# Mutating a minibinder against dipeptidyl-peptidase I

The target, from Micromonospora sp. dipeptidyl-peptidase I: MAGQLTIISGYSWAGDPSMMKAWLTTAPLTTCFTIYEDFRHYTGGVYKHRWGGLDGGHCVCVVGYSDHEQAWLCKNQWATGWGQVPRFGNEDVQPYLERGYFKIGYGECGIDATMWKVDGFSRIYTQ

The starting 65-residue binder: MVKLYPEEALEVLDEIDKLLENYPFKGGSAEEFKKDMDKMMEKIVEILKAAAEGKSIDELKKILA

Folding the sequences together gives this model.
């Protein structure tokens, strides 16, 4: 049977944003945070929780940050029409020409309480 | 700072994040939800450990059930 198997050789976690930023220079991270109703209506900019009730928890990939915007750049896996094309400050993150990214303020909704880094992985295609 | 990573690295993390979407929340107060988030963090360790052992996606989903 055809298939794909991912093997992770190691992982780390951090609770310190300075360490998270250092890791982002070499690898993307995973984080989980609190979802409120207003997050589901995000259309751009730096998200900060402003209204609505608790709507659950959610995990996303972190791919960058900007101290100028005081925000993390995250990739969400919901729908291709959700979010924005990745961009941070004056830098274009090579446009994948698809949406799915968002920016969220430092400390918002527990976004930077803890992040995980996969230290190594291999993919094996099985038959 | 924005970094371009290999597509495969982002795909691996997307797979992990999708597995975590199956975590059942108990509902209730915000304090109970915070405790559920703490337990979700423990499940991340379990998922990473099982993936390192080569377990299937179906097996990983059962860890979260």
């Amino acid at each position: 049977m055809a298939g794909q198997l991912t093997i992770i050789s190691g992982y780390s976690w951090a609770g310190d944003p300075s360490m998270m930023k250092a890791w982002l220079t070499t690898a993307p991270l995973t984080t989980c945070f609190t979802i409120y109703e207003d997050f589901r209506h995000y259309t751009g900019g730096v998200y900060k929780h402003r209204w609505g009730g608790l709507d659950g928890g959610h995990c996303v990939c972190v791919v960058g940050y900007s101290d100028h915007e005081q925000a993390w750049l995250c990739k969400n896996q919901w729908a291709t029409g959700w979010g924005q094309v990745p961009r941070f400050g004056n830098e274009d993150v090579q446009p994948y020409l698809e949406r799915g990214y968002f920016k969220i303020g430092y400390g918002e909704c527990g976004i930077d309480a803890t992040m995980w880094k996969v230290d190594g992985f291999s993919r094996i295609y099985t038959q | 700072m924005v970094k371009l990573y290999p597509e495969e690295a982002l795909e691996v993390l997307d797979e992990i994040d999708k597995l975590l979407e199956n975590y059942p929340f108990k509902g209730g107060s915000a304090e109970e939800f915070k405790k559920d988030m703490d337990k979700m963090m423990e499940k991340i360790v379990e998922i990473l450990k099982a993936a390192a052992e080569g377990k299937s996606i179906d097996e990983l989903k059962k860890i979260l059930a």

The site consists largely of target strands. The binder's first helix crosses target Pro28 to Thr30 and Cys59 to Cys61, with salt bridges to target Lys75 and Arg123. Its second helix lays hydrophobic side chains against target Leu54, Cys32, Trp116, Tyr11 and Ile8, while its N-terminal loop rests by target Leu24, Thr25 and Tyr65.

All structures and effects described here are a model's predictions, plausible but untested by experiment. Each mutant is made from and compared with the running best, initially the starting design.

## Glu11Ile + Asp17Glu + Lys49Arg

The predicted effect is negative, and no reliable pose emerges. Binder Glu11 pairs with target Arg123, while binder Asp17 hydrogen-bonds to target Thr30 and the Cys61 backbone. Isoleucine cannot form that salt bridge, and the longer glutamate may misalign the hydrogen bonds.

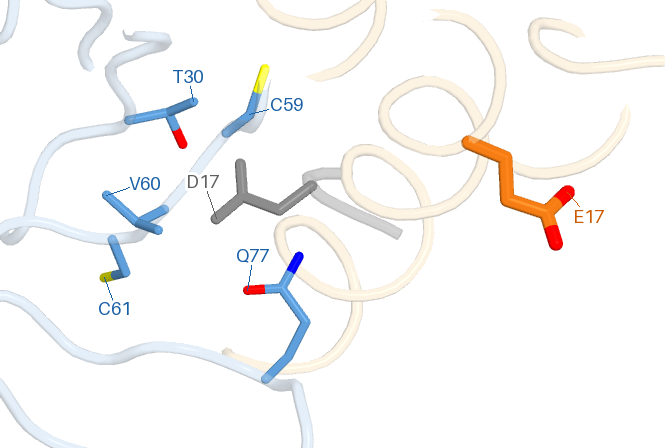
Asp17Glu on the earlier pose, with the old side chain gray, the new one orange, and target Thr30, Cys59 and Cys61 blue. In every panel, a dashed line is a polar contact in that particular model; the text goes by what most predictions agree on, which may be fewer bonds.

## Lys3Ile + Lys49Leu

This mutant is predicted to bind worse, and its placement is uncertain. Binder Lys3 hydrogen-bonds to the target's Thr25 backbone, while binder Lys49 only grazes target Tyr11. Aliphatic replacements may give up polar interactions for little added packing.

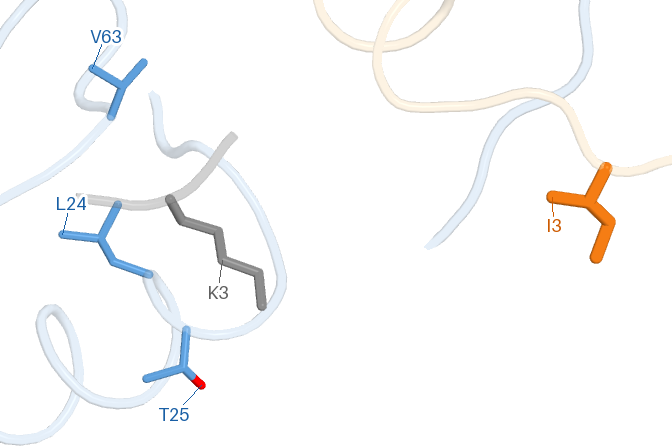
Lys3Ile on the earlier pose, beside target Leu24, Thr25 and Val63.

## Met40Lys + Ala51Val

The calculation disfavors this pair and cannot place it with confidence. On the binder's second helix, Met40 covers target Cys32 and Cys59, and Ala51 meets target Ile8. Burying a charge could be costly, as could valine's poor fit to a helix.

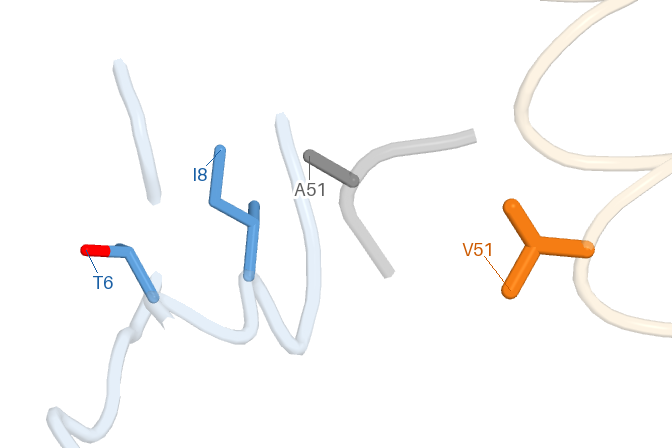
Ala51Val on the earlier pose, near target Thr6 and Ile8.

## Ala9Pro + Ile16Ala

The mutant ranks lower, without a dependable pose. Binder Ala9 nestles against target Pro28 and Phe121, whereas binder Ile16 has no consistent target contact. Proline may distort the first helix, and shortening Ile16 may loosen the binder's own fold.

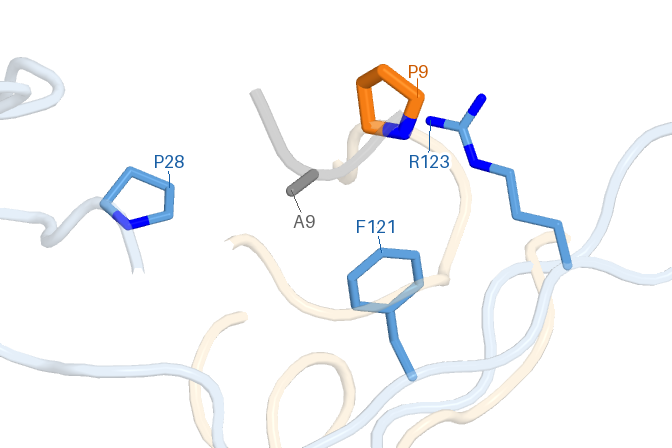
Ala9Pro on the earlier pose, with target Pro28 and Phe121.

## Ala9Arg + Glu15Gly + Phe25Arg

These mutations are predicted to impair binding, and the pose is unresolved. Arginine brings bulk and charge to the small Ala9 position and replaces the binder's Phe25 ring, which lies on target Gly57. Glycine may also weaken the first helix.

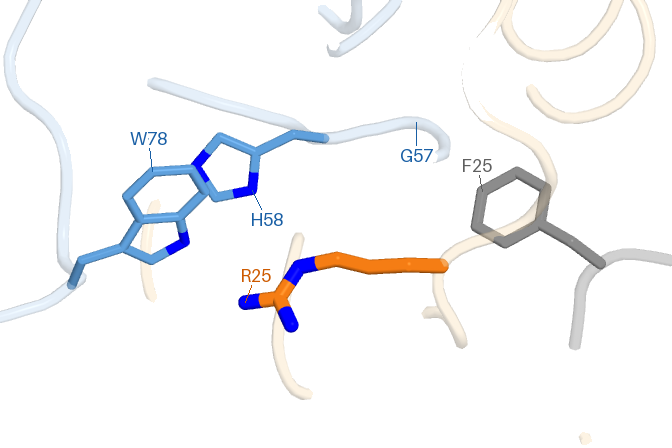
Phe25Arg on the earlier pose, near target Gly57, His58 and Trp78.

## Leu13Lys + Ala52Leu

Predicted binding is worse, with no trustworthy arrangement to inspect. Binder Leu13 sits among the nonpolar target residues Pro28, Leu29 and Cys61, where lysine would probably shed water without finding a partner. Binder Ala52 only brushes target Ile8.

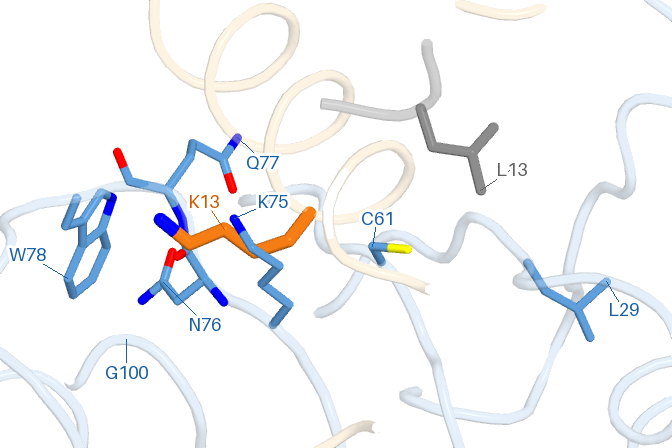
Leu13Lys on the earlier pose, with target Leu29, Cys61 and Lys75.

## Ala52Val + Gly54Phe

This pair is disfavored by the calculation. At the end of the binder's second helix, Ala52 and the loop residue Gly54 lightly touch target Ile8 and Leu5, respectively. The mutant's pose is uncertain, and such slight contacts do not explain the result.

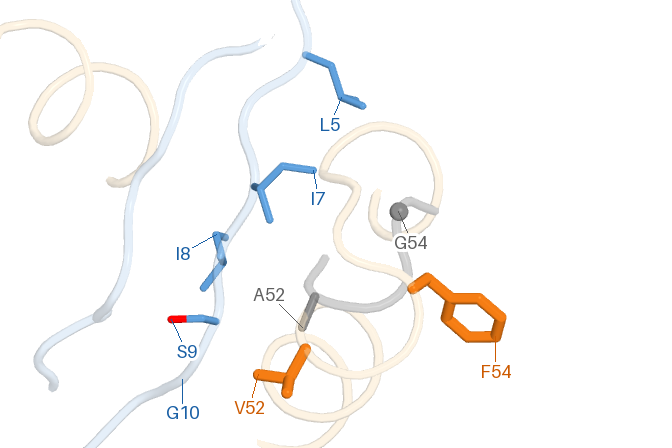
Ala52Val + Gly54Phe beside target Leu5, Ile7 and Ile8.

## Tyr5Glu + Glu8Leu + Glu21Asp

The predicted effect is negative, leaving no convincing pose. Binder Tyr5 packs against target Pro28 and hydrogen-bonds to the target backbone at Leu24, Ala27 and Val63. Glutamate probably cannot fill both roles, and leucine at binder position 8 forfeits a salt bridge to target Arg123.

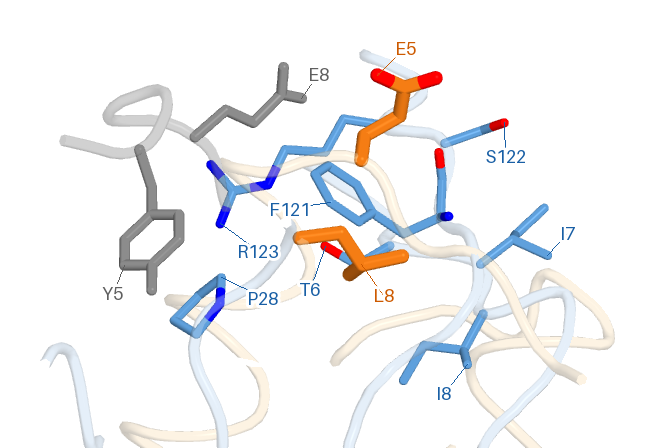
Tyr5Glu + Glu8Leu on the earlier pose, with target Pro28, Phe121 and Arg123.

## Leu10Gly + Glu21Ala

The ranking is about the same, so the starting design remains the running best. Binder position 10 loses target Pro28, and position 21 trades target His58 for Gln77. The binder also sits differently, making either change hard to judge.

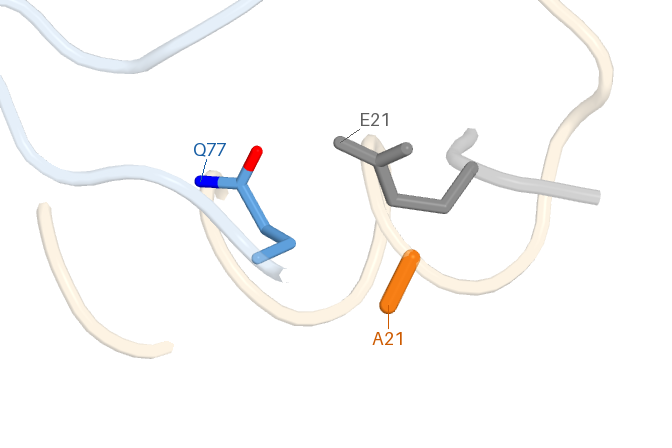
Glu21Ala near target Gln77, with the old binder laid onto the new pose.

## Ala51Met + Ala52Ser

This mutant is predicted to bind far better and becomes the running best. Where alanine touches only target Ile8, binder Met51 also reaches target Thr6 and forms a backbone-to-backbone hydrogen bond with Ile8. Binder Ser52 packs against Ile8 too. Together they appear to fasten the helix end to this target strand.

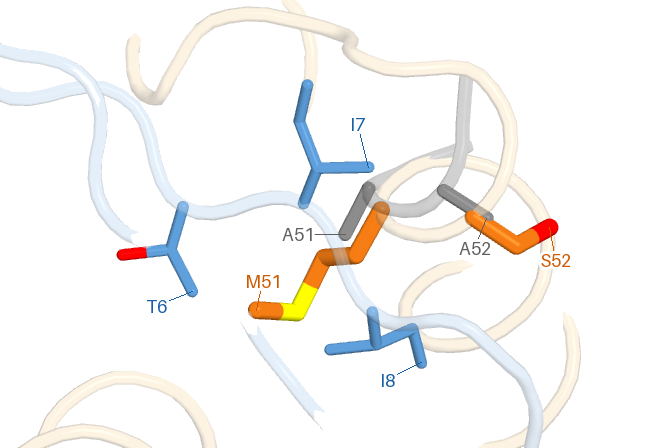
Ala51Met + Ala52Ser against target Thr6, Ile7 and Ile8.

## Asp14Glu + Ile44Met

The calculation favors this pair, and both mutations are carried forward. Binder Glu14 preserves the salt bridge to target Lys75. Binder Met44 keeps target Trp116 and adds Thr30 and Cys59, suggesting that a longer, unbranched side chain fills the space between these strands better.

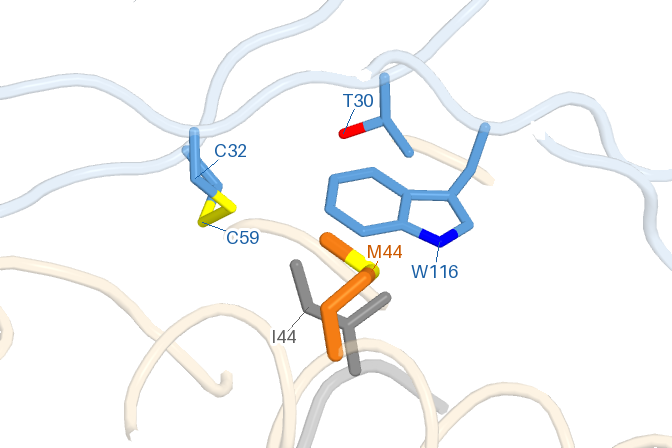
Ile44Met among target Thr30, Cys32, Cys59 and Trp116.

## Glu15Arg + Phe25Leu + Met40Phe

The predicted effect is strongly negative. In the running best, binder Glu15 pairs with target Arg123; arginine removes that bridge and may be repelled. Binder Leu25 loses the ring's contacts with target Leu54, Gly56 and Gly57, and binder Phe40 loses methionine's packing on target Cys32, Gly57 and Cys59. Any of these could contribute.

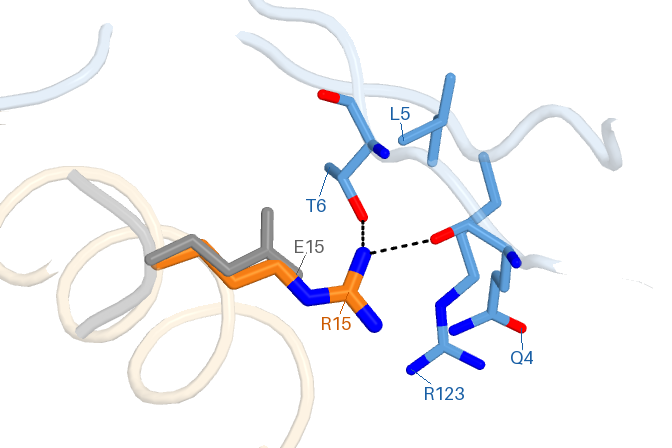
Glu15Arg near target Gln4, Thr6 and Arg123.

## Glu11Asp + Val12Ser + Glu15Arg

This mutant ranks far lower and cannot be placed reliably. Binder Glu11 and Glu15 both engage target Arg123, while binder Val12 packs on target Thr6 and Phe121. Shortening one acid, reversing the other's charge and making their neighbor polar probably dismantles this patch.

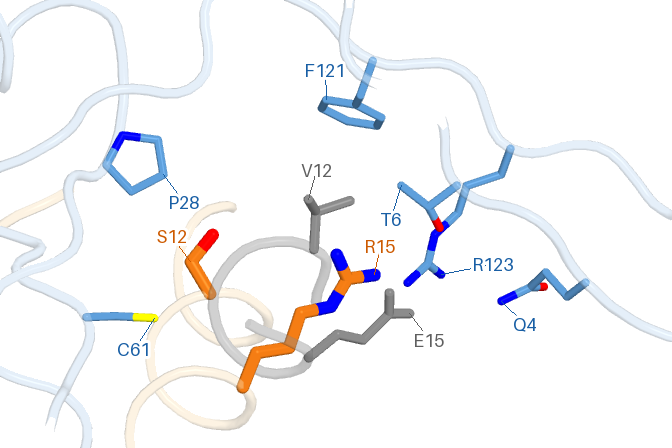
Val12Ser + Glu15Arg on the earlier pose, with target Thr6, Phe121 and Arg123.

## Phe25Glu + Phe33Arg

The pair is predicted to impair binding. Binder Glu25 makes no lasting contact, whereas binder Arg33 hydrogen-bonds to the target's Leu54 backbone but leaves Thr34. Flat rings probably cover the target's glycine-rich stretch better than charged chains do.

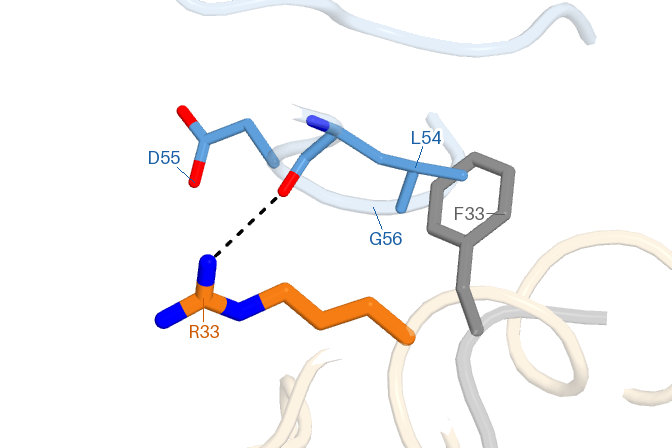
Phe33Arg near target Leu54, Asp55 and Gly56, with the old binder laid onto the new pose.

## Lys3Ser + Lys49Asp

The predicted effect is roughly neutral, and neither mutation is kept. Binder Ser3 retains the hydrogen bonds to target Thr25 and Tyr96, so these do not need lysine. Binder Asp49 gains one to target Tyr11, perhaps offset by binder Ser52 losing target Ile8.

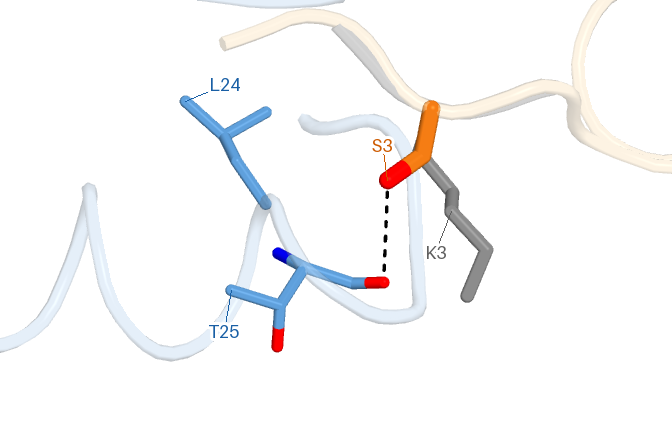
Lys3Ser beside target Leu24 and Thr25.

## Lys3Tyr + Glu15Tyr + Phe33Leu

This combination is predicted to bind worse, in a different pose. Binder Tyr3 exchanges hydrogen bonds for packing on target Val93 and Tyr96, and binder Leu33 shifts from target Thr34 and Leu54 toward Cys32 and Cys59. Binder Tyr15 touches target Phe121 but loses the Arg123 salt bridge, a plausible cost.

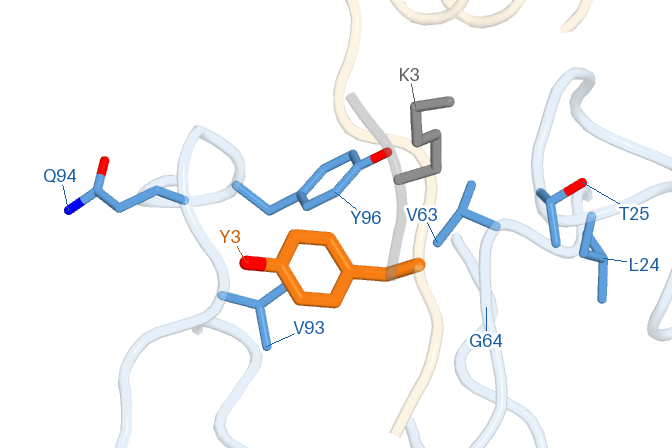
Lys3Tyr with target Thr25, Val93 and Tyr96.

## Glu14Asp + Leu20Met + Phe33His

The mutant ranks higher and becomes the running best. Binder His33 keeps the ring's packing, adds target Gly56 and hydrogen-bonds to target Thr34. The restored Asp14 still pairs with target Lys75, and binder Met20, like leucine, meets target Cys59. Histidine's polar ring offers a likely explanation, though it is not tested alone.

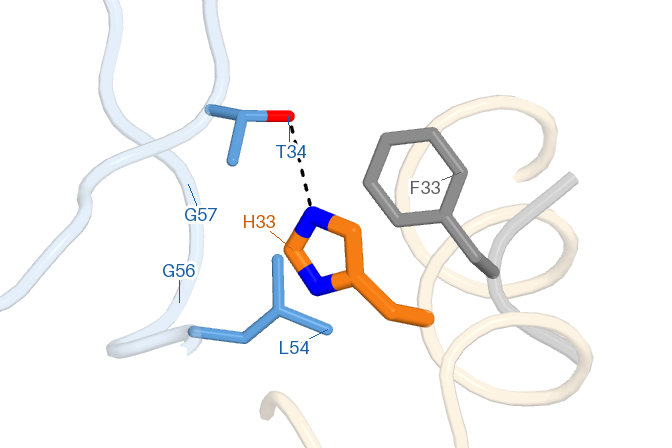
Phe33His among target Thr34, Leu54 and Gly56.

## His33Ile + Met51Ala + Ser52Ala

The calculation disfavors these changes. Binder Ile33 retains only target Leu54, losing the hydrogen bond to Thr34. Binder Ala51 gives up target Thr6 and the backbone bond to Ile8. Both ends of the second helix therefore seem less firmly held.

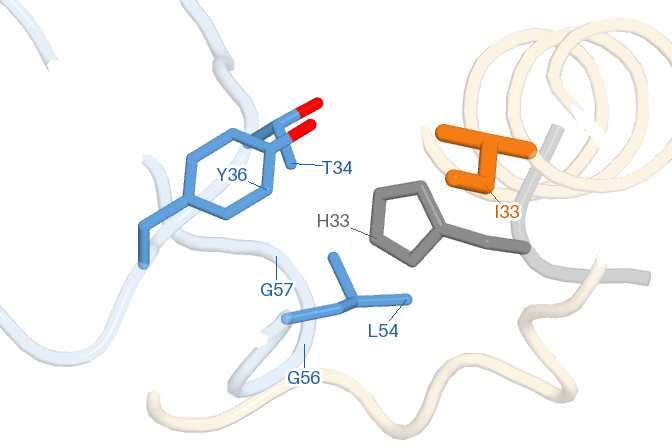
His33Ile near target Thr34, Leu54 and Gly56.

## Lys3Tyr + Asp17Asn + Met41Lys

The predicted effect is positive, and all three mutations are kept. Binder Tyr3 now packs on target Leu24, Thr25 and Tyr65 and pairs its backbone with that of Val63. Binder Asn17 keeps the hydrogen bond to target Thr30 but not to Cys61, and binder Lys41 still lies against target Trp116. Since Lys3Tyr also appears in a lower-ranked mutant, its value may depend on the pose and accompanying mutations.

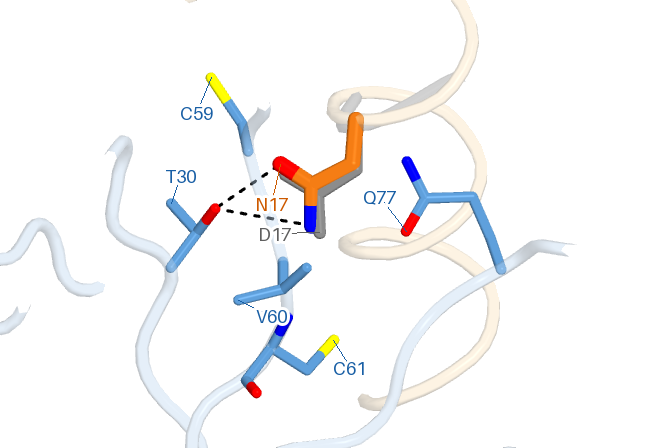
Asp17Asn with target Thr30, Cys59, Val60 and Gln77.

## The final design and what the target wants

The last mutant is the overall best and is predicted to bind far better than the start. It carries Lys3Tyr + Asp17Asn + Leu20Met + Phe33His + Met41Lys + Ile44Met + Ala51Met + Ala52Ser.

Its sequence: MVYLYPEEALEVLDEINKLMENYPFKGGSAEEHKKDMDKMKEKMVEILKAMSEGKSIDELKKILA

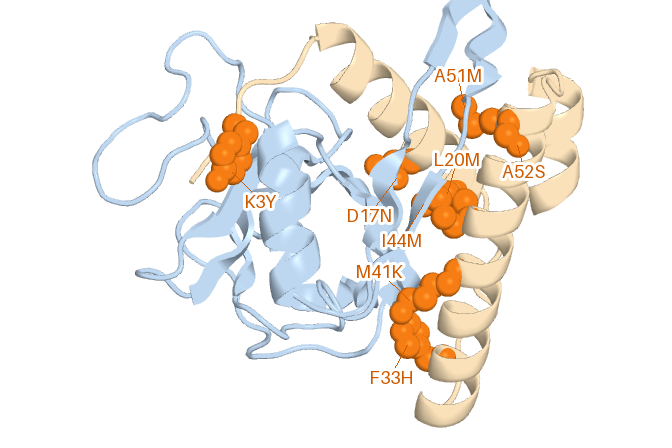
The final complex, with the target pale blue, the binder pale orange, and side chains that differ from the start as orange spheres.

The predictions favor flexible hydrophobic side chains along the binder's second helix: methionines at 40 and 44 over target Cys59 and its neighbors, and Met51 with Ser52 against target Ile8. They favor rings at binder positions 25 and 33, near target Gly56, with histidine offering a hydrogen bond to target Thr34. Tyrosines at binder positions 3 and 5 combine packing with bonds to the target backbone.

On the first helix, the favored pattern is a small residue at 9, nonpolar residues at 12 and 13, and a short hydrogen-bonding side chain at 17. Acids at 11 and 15 face target Arg123, and another at 14 faces target Lys75.

The predictions disfavor mutants with arginine at binder position 15, charged residues at 5, 13, 25, 33 or 40, or proline or arginine at 9. Because every mutant combines several mutations, each of these single-position preferences remains an inference.